The target is the medium/long-chain acyl-CoA thioesterase YigI, from Pseudomonadota.

Target sequence: MEQRNAADLLRPRHERFRETVRESFAAQGLMRTLGASLGLVEPGIVEIAYSADPAFCQQHGFMHAGLATAVLDTACGYAALTLAAAGDDVLTAEFKVNFLRPATQPQFLARGRVIRAGRLLSVVEGDVLGFGHAGGQQDGIIRMQATMALLSREQPGD

Starting nanobody, numbered sequentially along its chain: QVQLVESGGGLVQAGGSLRLSCAASGNRSNFIFMGWYRQTPGSQRELVATIILAADFKAGNTNYVDSVKGRFTISGDNAKNTVYLQMSSLKPEDTAVYYCNLRSRPGFWSELYDYWGQGTQVTVSS

A model of the two together, with the target as the first chain:
């Protein structure tokens, strides 16, 4: 039984993994509504960038913590998807989040990284970084550890 | 080794317009955000406008400080790693040194780095 650990390079299971993530992201209404942009897509690694938007803020300019959670869940799920077989899908089974700071910054980057890719489950970690109004400083806003379920699309017995 | 080259500053009468340009050298795949900040003597540098560069296959998203919304427009030419700030309806309060900023990723899962231009003076007279 071969198994990859965190020290090994993660390898995609098909050559179109970047396109698979790209197409799925483009189809998401939530990411479009937020104006989020897909960034880095590499084996086991996905980044999503977004900016503060008054439509998603509370009255004092804080972006809702739930939005950061949704973007990060998306990045983590796509990170797992980069390592899935062609035609497989990914669903979030569980996650835990820690909210480290209010999301008051103008710019954010959500980053998802696979820690371990199993046949049925992938363990993923992620964070959202905020970049302040004066520039120069980056702040951890939220961190996540998640389990992603891989859904096989193998043809039925016939 | 990123270098930012700003241009377009100068002296202009209130109500006038200027267009700032910032070209970035270096590996485009590492760039995430570009934008403009400004600073007056004795104050902290403040964000003016930013644009997302990480979207190789989507239009970048923009953000502005409230005081310039409707008057300033940031745009980018991703093929040239260049951003522009079109400033219209300029006010004396817009007088500042304007700095180009690039936030980039030098390696995967590393800390992000800020790169700053040397600044270009914008002076708006009454």

Every structure and every effect on binding described here comes from computation, not experiment.

## Step 1: F33M, G35F and W109Y

In the binder's CDR1, Phe33 rests on target Ala49, Gln107 and Phe131, while Gly35 has no steady partner. In CDR3, Trp109 lies against target Arg111, Arg113 and Gly126. How do these substitutions affect predicted binding?

Result: Positively, and all three carry forward. Phe35 reaches target Gln107 and Phe131, Met33 trades Ala49 for Leu109, and Tyr109 makes no lasting contact. Filling the space beside glycine with a ring plausibly helps, though the substitutions are not separated here.

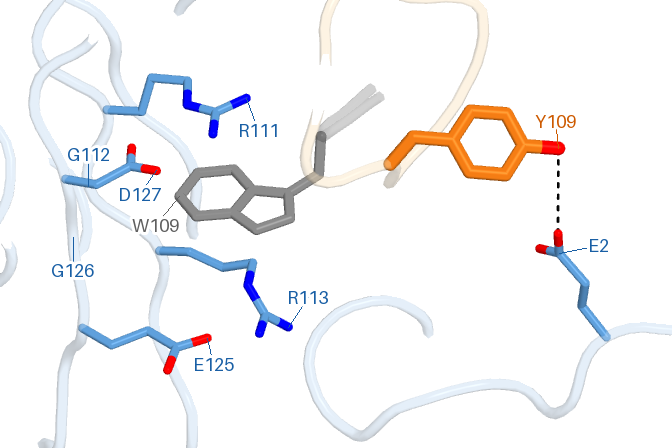
W109Y near target Arg111, Arg113 and Gly126, with the old side chain gray, the new one orange and target residues blue. These views use one predicted model apiece and draw its polar contacts as dashes; the text follows the consensus of the predictions, so the two can differ.

## Step 2: F35Y

Binder Phe35 sits against target Gln107 and Phe131. Does adding a hydroxyl leave predicted binding unchanged?

Result: No, it goes down. The pose shifts, Tyr35 only grazes target Phe131 and Gly132, and binder Met33 loses target Leu109. The site probably has little room for a polar tip on the ring.

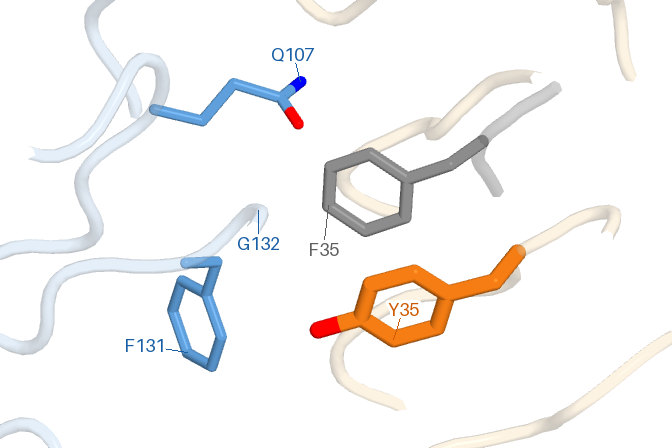
F35Y beside target Gln107, Phe131 and Gly132.

## Step 3: T50S, F57I and R105Y

In CDR2, Thr50 touches target Gln107, and Phe57 touches Leu38 and Gly39. In CDR3, Arg105 lies on target Leu40 and forms a salt bridge with Glu47. Is modelled binding up, down or flat?

Result: Sharply down. Ser50 hydrogen-bonds to Gln107 and Ile57 hardly reaches Leu38. Tyr105 moves over to target Arg111, Leu129 and Gln138 in a shifted pose, and binder Leu112 loses its hydrophobic partners. The missing salt bridge is a reasonable suspect, but not the only one.

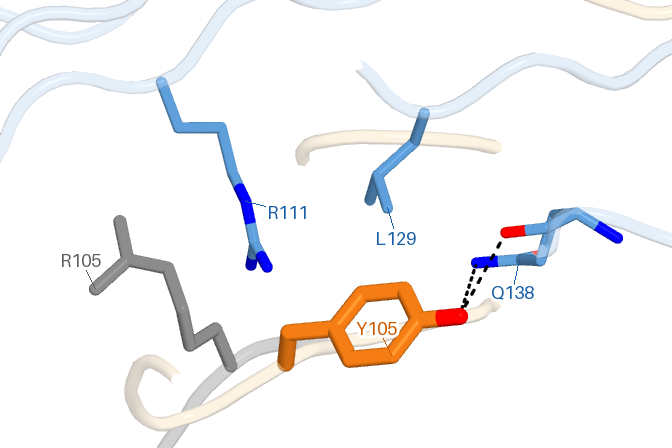
R105Y with target Arg111, Leu129 and Gln138, the old binder laid onto the new pose.

## Step 4: L112M

Leu112, in the binder's CDR3, nestles against target Leu129, Phe131 and Gln138. Is methionine enhancing, neutral or detrimental for predicted affinity?

Result: Strongly detrimental. Met112 keeps only Phe131, the pose moves, and binder Arg103 comes away from that same ring. Both side chains are hydrophobic, so leucine's compact, branched shape is probably what fits.

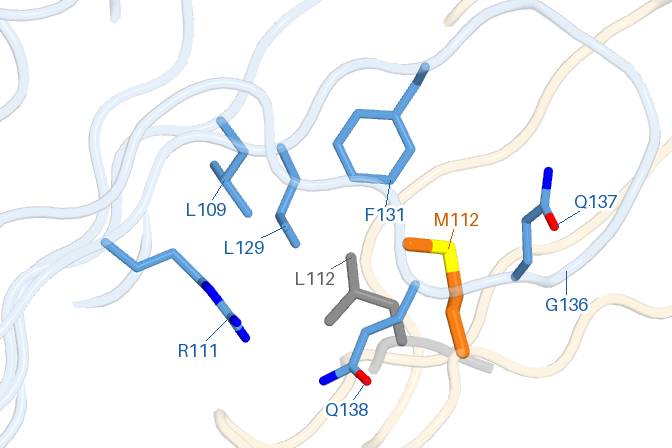
L112M among target Leu129, Phe131 and Gln138.

## Step 5: A54F

Ala54, in the binder's CDR2, only brushes target Gly39 and Leu40. Would phenylalanine be expected to disrupt binding?

Result: No, predicted binding improves greatly, and A54F joins the running best. The ring spreads across target Ser37, Leu38, Gly39, Glu47, Ala49 and Leu109. Small residues such as glycine and alanine likely leave an open stretch of strand surface that a flat aromatic can cover.

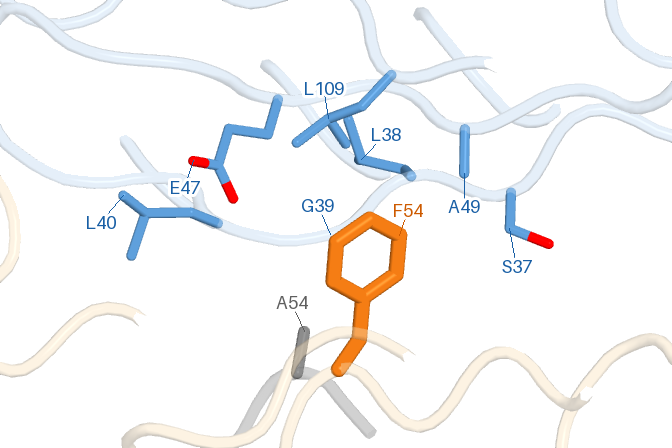
A54F with target Ser37, Leu38, Gly39, Glu47, Ala49 and Leu109.

## Step 6: M33H, T50N and F54L

Binder Met33 touches target Gln107, Leu109 and Phe131, Thr50 touches Gln107, and Phe54 covers the patch around Gly39 and Ala49. What do these substitutions do to the modelled strength of the complex?

Result: They weaken it badly. No reliable pose emerges, so there are no new contacts to interpret. A polar histidine among greasy neighbors and the lost ring at 54 could both contribute.

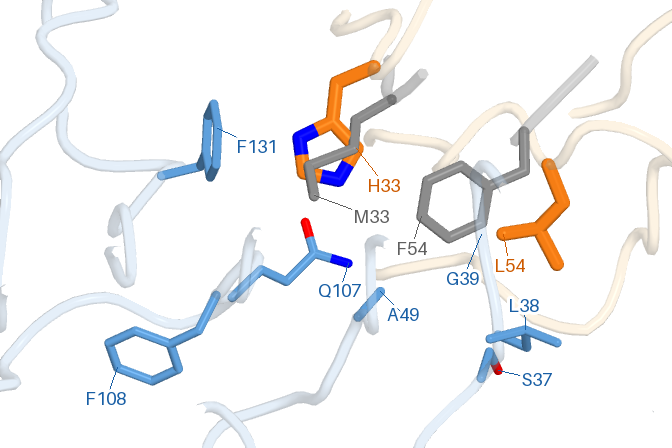
F54L and M33H near target Gly39, Ala49, Gln107 and Phe131.

## Step 7: F35D

Binder Phe35 still leans on target Gln107 and Phe131. How would you describe the predicted impact of aspartate here?

Result: Very negative. Asp35 finds no steady partner, and binder Tyr37 and Arg103 lose hydrogen bonds to the target. A short, charged side chain presumably cannot replace the ring's packing and is costly to bury beside Phe131.

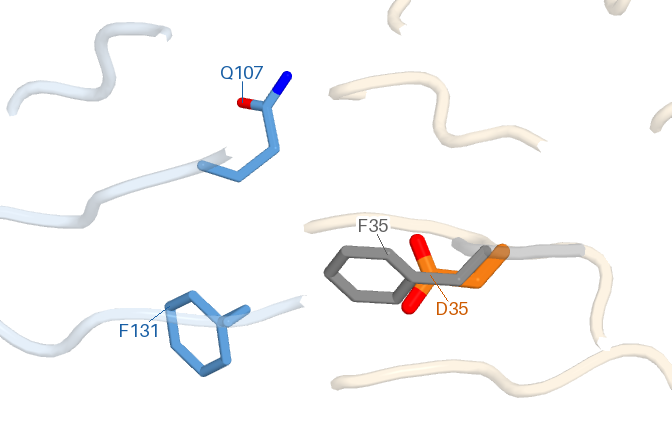
F35D beside target Gln107 and Phe131.

## Step 8: R103L, R105W and L112T

Binder Arg103 touches target Phe131 and hydrogen-bonds to Gln138 and the Gly136 backbone. Arg105 pairs with target Glu47, and Leu112 meets Leu129 and Phe131. Does predicted binding stay the same?

Result: No, it falls steeply, and the complex cannot be placed with confidence. The substitutions remove a charge pair, hydrogen-bond donors and hydrophobic bulk together, so the blame cannot be divided.

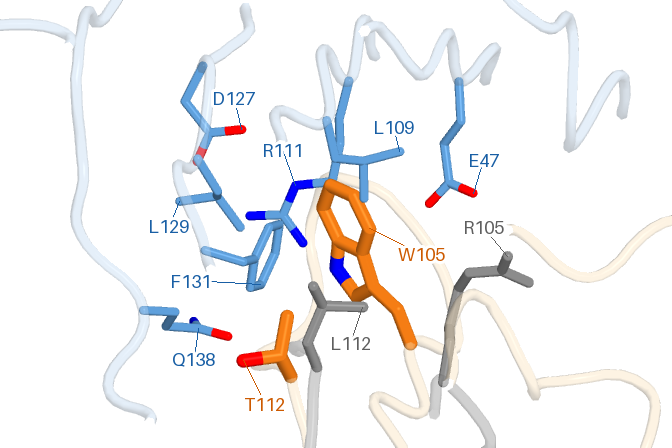
R105W and L112T near target Glu47, Leu129 and Phe131, the variant laid onto the earlier design's pose.

## Step 9: Y109D

In the running best, binder Tyr109 now rests on target Ile45 and hydrogen-bonds to the Pro43 backbone. Up, down or flat for computed binding?

Result: Down. Asp109 gains a salt bridge with target Arg113 but gives up both of tyrosine's contacts. A charge pair at the edge of an interface competes with water, and this one apparently does not repay the loss.

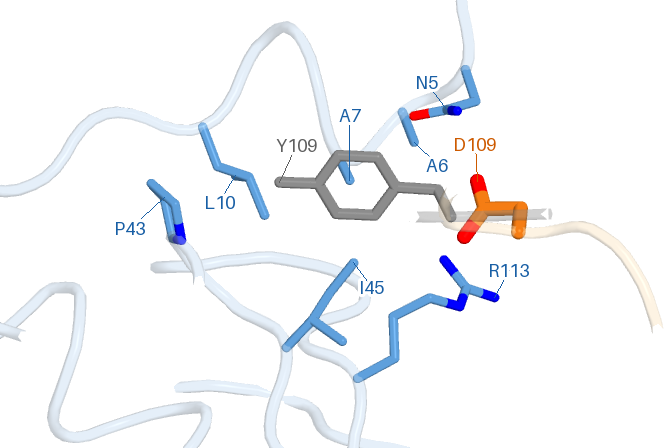
Y109D near target Pro43, Ile45 and Arg113.

## Step 10: M33F, R103L and F108P

Binder Met33 contacts target Gln107, Leu109 and Phe131. Arg103 touches Phe131 and bonds to Gly136 and Gln138, while the binder's Phe108 lies on target Leu40 and Glu42. Is this set enhancing, neutral or detrimental in the model?

Result: Enhancing, and all three enter the running best. The restored Phe33 keeps methionine's partners and adds target Ala49 and Phe108. Leu103 holds Phe131 without the hydrogen bonds, and Pro108 keeps Leu40 and Glu42. Fuller packing at 33 and a stiffer CDR3 are plausible reasons, though neither is isolated. R103L also appeared in step 8, a reminder that a group's outcome says little about each member.

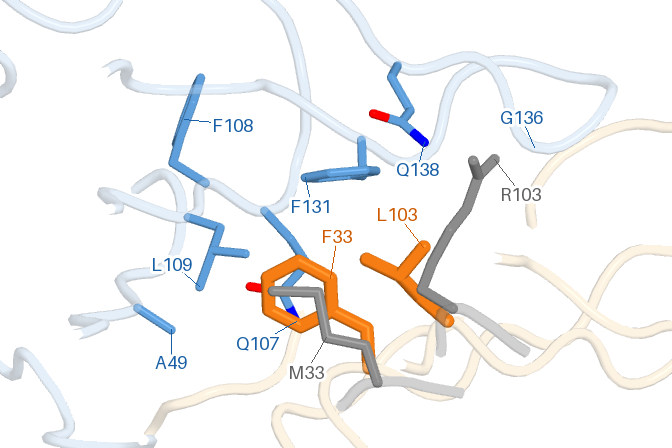
M33F and R103L with target Ala49, Gln107, Phe108, Leu109 and Phe131.

## Step 11: F33Y, F57Y and S110R

Binder Phe33 sits among target Ala49, Gln107, Phe108, Leu109 and Phe131. Phe57 now has no stable contact, and Ser110 makes a backbone hydrogen bond to target Arg111. Would these substitutions disrupt modelled binding?

Result: Yes, it weakens. Tyr33 bonds to the backbone of target Phe108 but retains packing only with Gln107. Tyr57 stays unengaged, and Arg110 loses the backbone bond. The lost packing may be responsible, as may the new positive charge near Arg111.

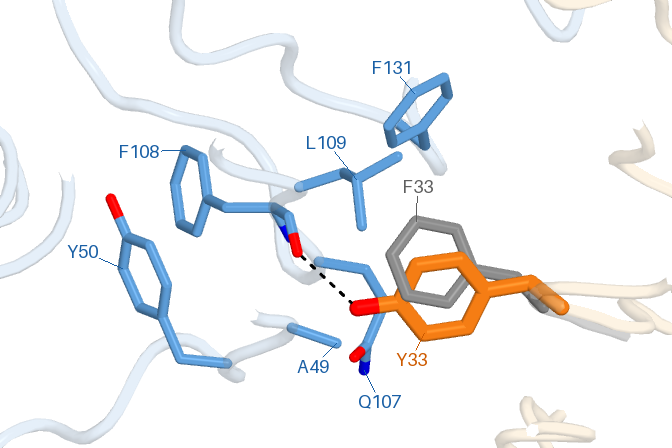
F33Y among target Ala49, Gln107, Phe108, Leu109 and Phe131.

## Step 12: R105K, Y109N and D114P

Binder Arg105 touches target Leu40 and pairs with Glu47, close to the like-charged Arg111. Tyr109 holds target Pro43 and Ile45, and Asp114 skims Gly136. What happens to the predicted strength of the complex?

Result: It drops a long way. Lys105 preserves the salt bridge but loses Leu40, Asn109 scarcely reaches Ile45, and Pro114 has no steady partner. Binder Ser110 also loses its backbone bond. Keeping the charge at 105 evidently does not offset the wider loosening of CDR3.

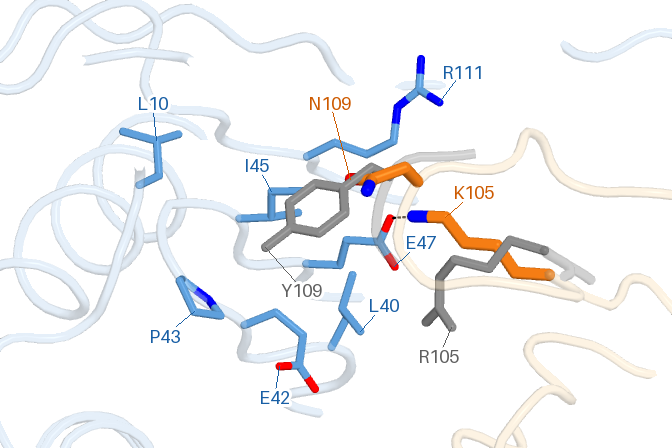
R105K and Y109N near target Leu40, Pro43, Ile45 and Glu47.

## Step 13: L103Y, P108I and Y109V

Binder Leu103 meets target Phe131, Pro108 meets Leu40 and Glu42, and Tyr109 meets Pro43 and Ile45. What is the expected impact on binding?

Result: Negative. Tyr103 adds a hydrogen bond to the target's Gly136 backbone, and Ile108 keeps proline's partners. Val109, however, loses the Pro43 bond and only grazes Ile45. That loss is a likely contributor, in line with step 9.

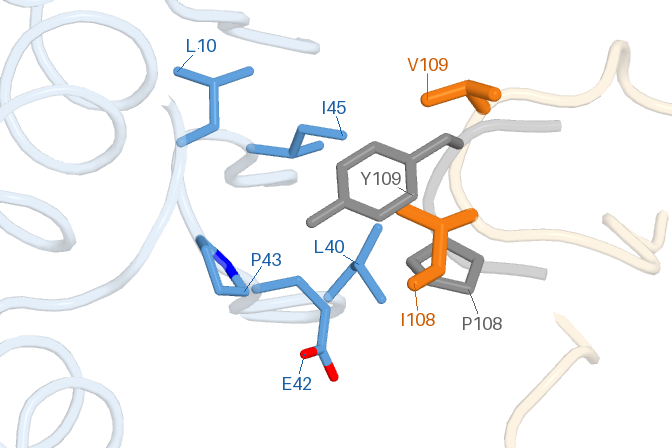
P108I and Y109V near target Leu40, Glu42, Pro43 and Ile45.

## Step 14: F33A

Binder Phe33 spans the target surface from Ala49 to Gln107, Phe108, Leu109 and Phe131. Does alanine leave computed binding unchanged?

Result: No, it goes far down. Ala33 reaches only Phe131, and binder Phe35 loses Gln107. Binder Ile52 picks up Gln107 and Phe131, but seemingly cannot make up for the missing ring. This single substitution points to Phe33 as an anchor.

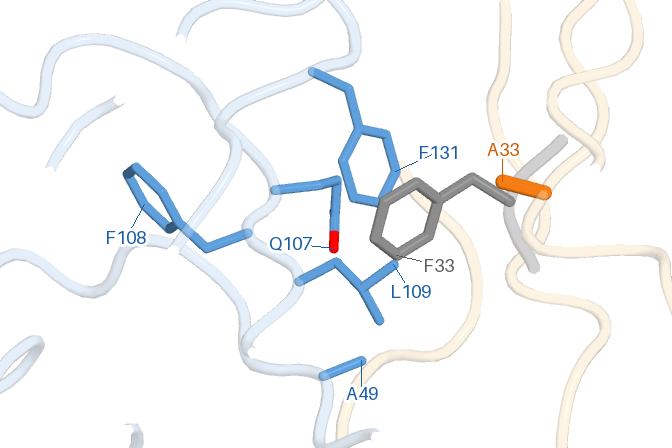
F33A among target Ala49, Gln107, Phe108, Leu109 and Phe131.

## Step 15: L112S

Binder Leu112 now lies against target Leu109 and Phe131. Is predicted binding up, down or flat with serine?

Result: Down. Ser112 leaves both partners and just brushes target Arg111. It is probably too small and polar for this patch. Since methionine fared poorly too, the position seems to need the right shape as well as hydrophobicity.

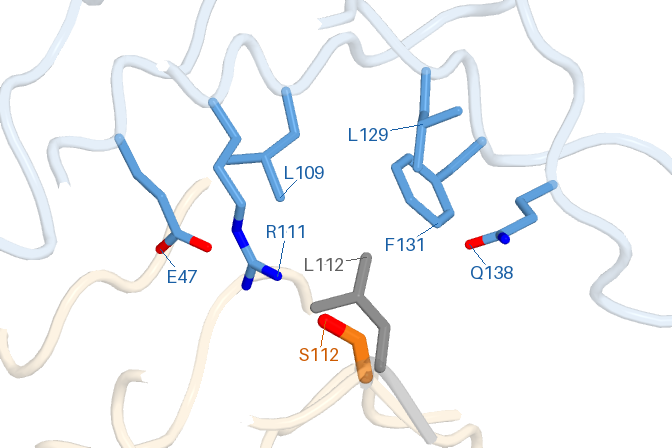
L112S near target Leu109, Arg111 and Phe131.

## Step 16: F35V, R105Q and D114S

Binder Phe35 touches target Gln107, Phe131 and Gly132. Arg105 engages Leu40 and Glu47, and Asp114 lightly meets Gly136. Are these substitutions enhancing, neutral or detrimental for predicted affinity?

Result: Heavily detrimental. Val35 makes no lasting contact, Gln105 reduces the salt bridge to a hydrogen bond, and Ser114 stays marginal. Binder Ser110 loses its backbone bond as well. The missing ring and the missing charge may both matter.

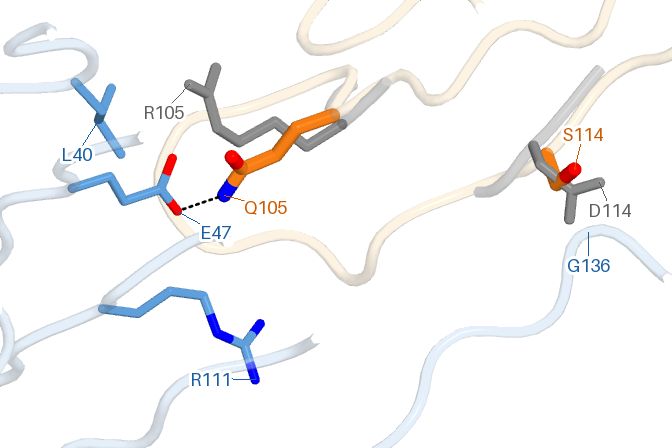
R105Q and D114S with target Leu40, Glu47, Arg111 and Gly136.

## What this target wants

The overall best is the design from step 10, carrying G35F, A54F, R103L, F108P and W109Y relative to the start. It is predicted to bind far better than the starting nanobody, with a confidently modelled interface.

Final sequence: QVQLVESGGGLVQAGGSLRLSCAASGNRSNFIFMFWYRQTPGSQRELVATIILFADFKAGNTNYVDSVKGRFTISGDNAKNTVYLQMSSLKPEDTAVYYCNLLSRPGPYSELYDYWGQGTQVTVSS

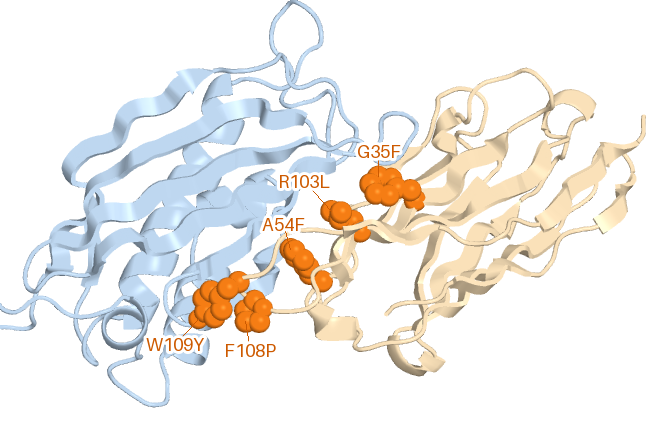
The whole final complex, with the target pale blue, the binder pale orange and side chains that differ from the start as orange spheres.

The predictions favor phenylalanine at binder positions 33, 35 and 54, covering the target's strands around Gly39, Ala49, Gln107, Leu109 and Phe131. Single substitutions support each of these rings. They also favor leucine at 112, against target Leu109 and Phe131, and tyrosine over aspartate at 109, where it reaches Pro43 and Ile45.

The evidence is less direct for the rest of CDR3. Every variant that replaces Arg105, the partner of target Glu47, is predicted to bind far worse, but each has other substitutions too. Leu103 and Pro108 arrive within a favorable group, and the backbone bond from Ser110 to target Arg111 is absent from several weaker designs.

The predictions argue against shrinking the aromatic anchors, adding a hydroxyl or a charge at 35, and changing the shape of Leu112. On this surface, a new hydrogen bond or salt bridge is not expected to make up for lost packing.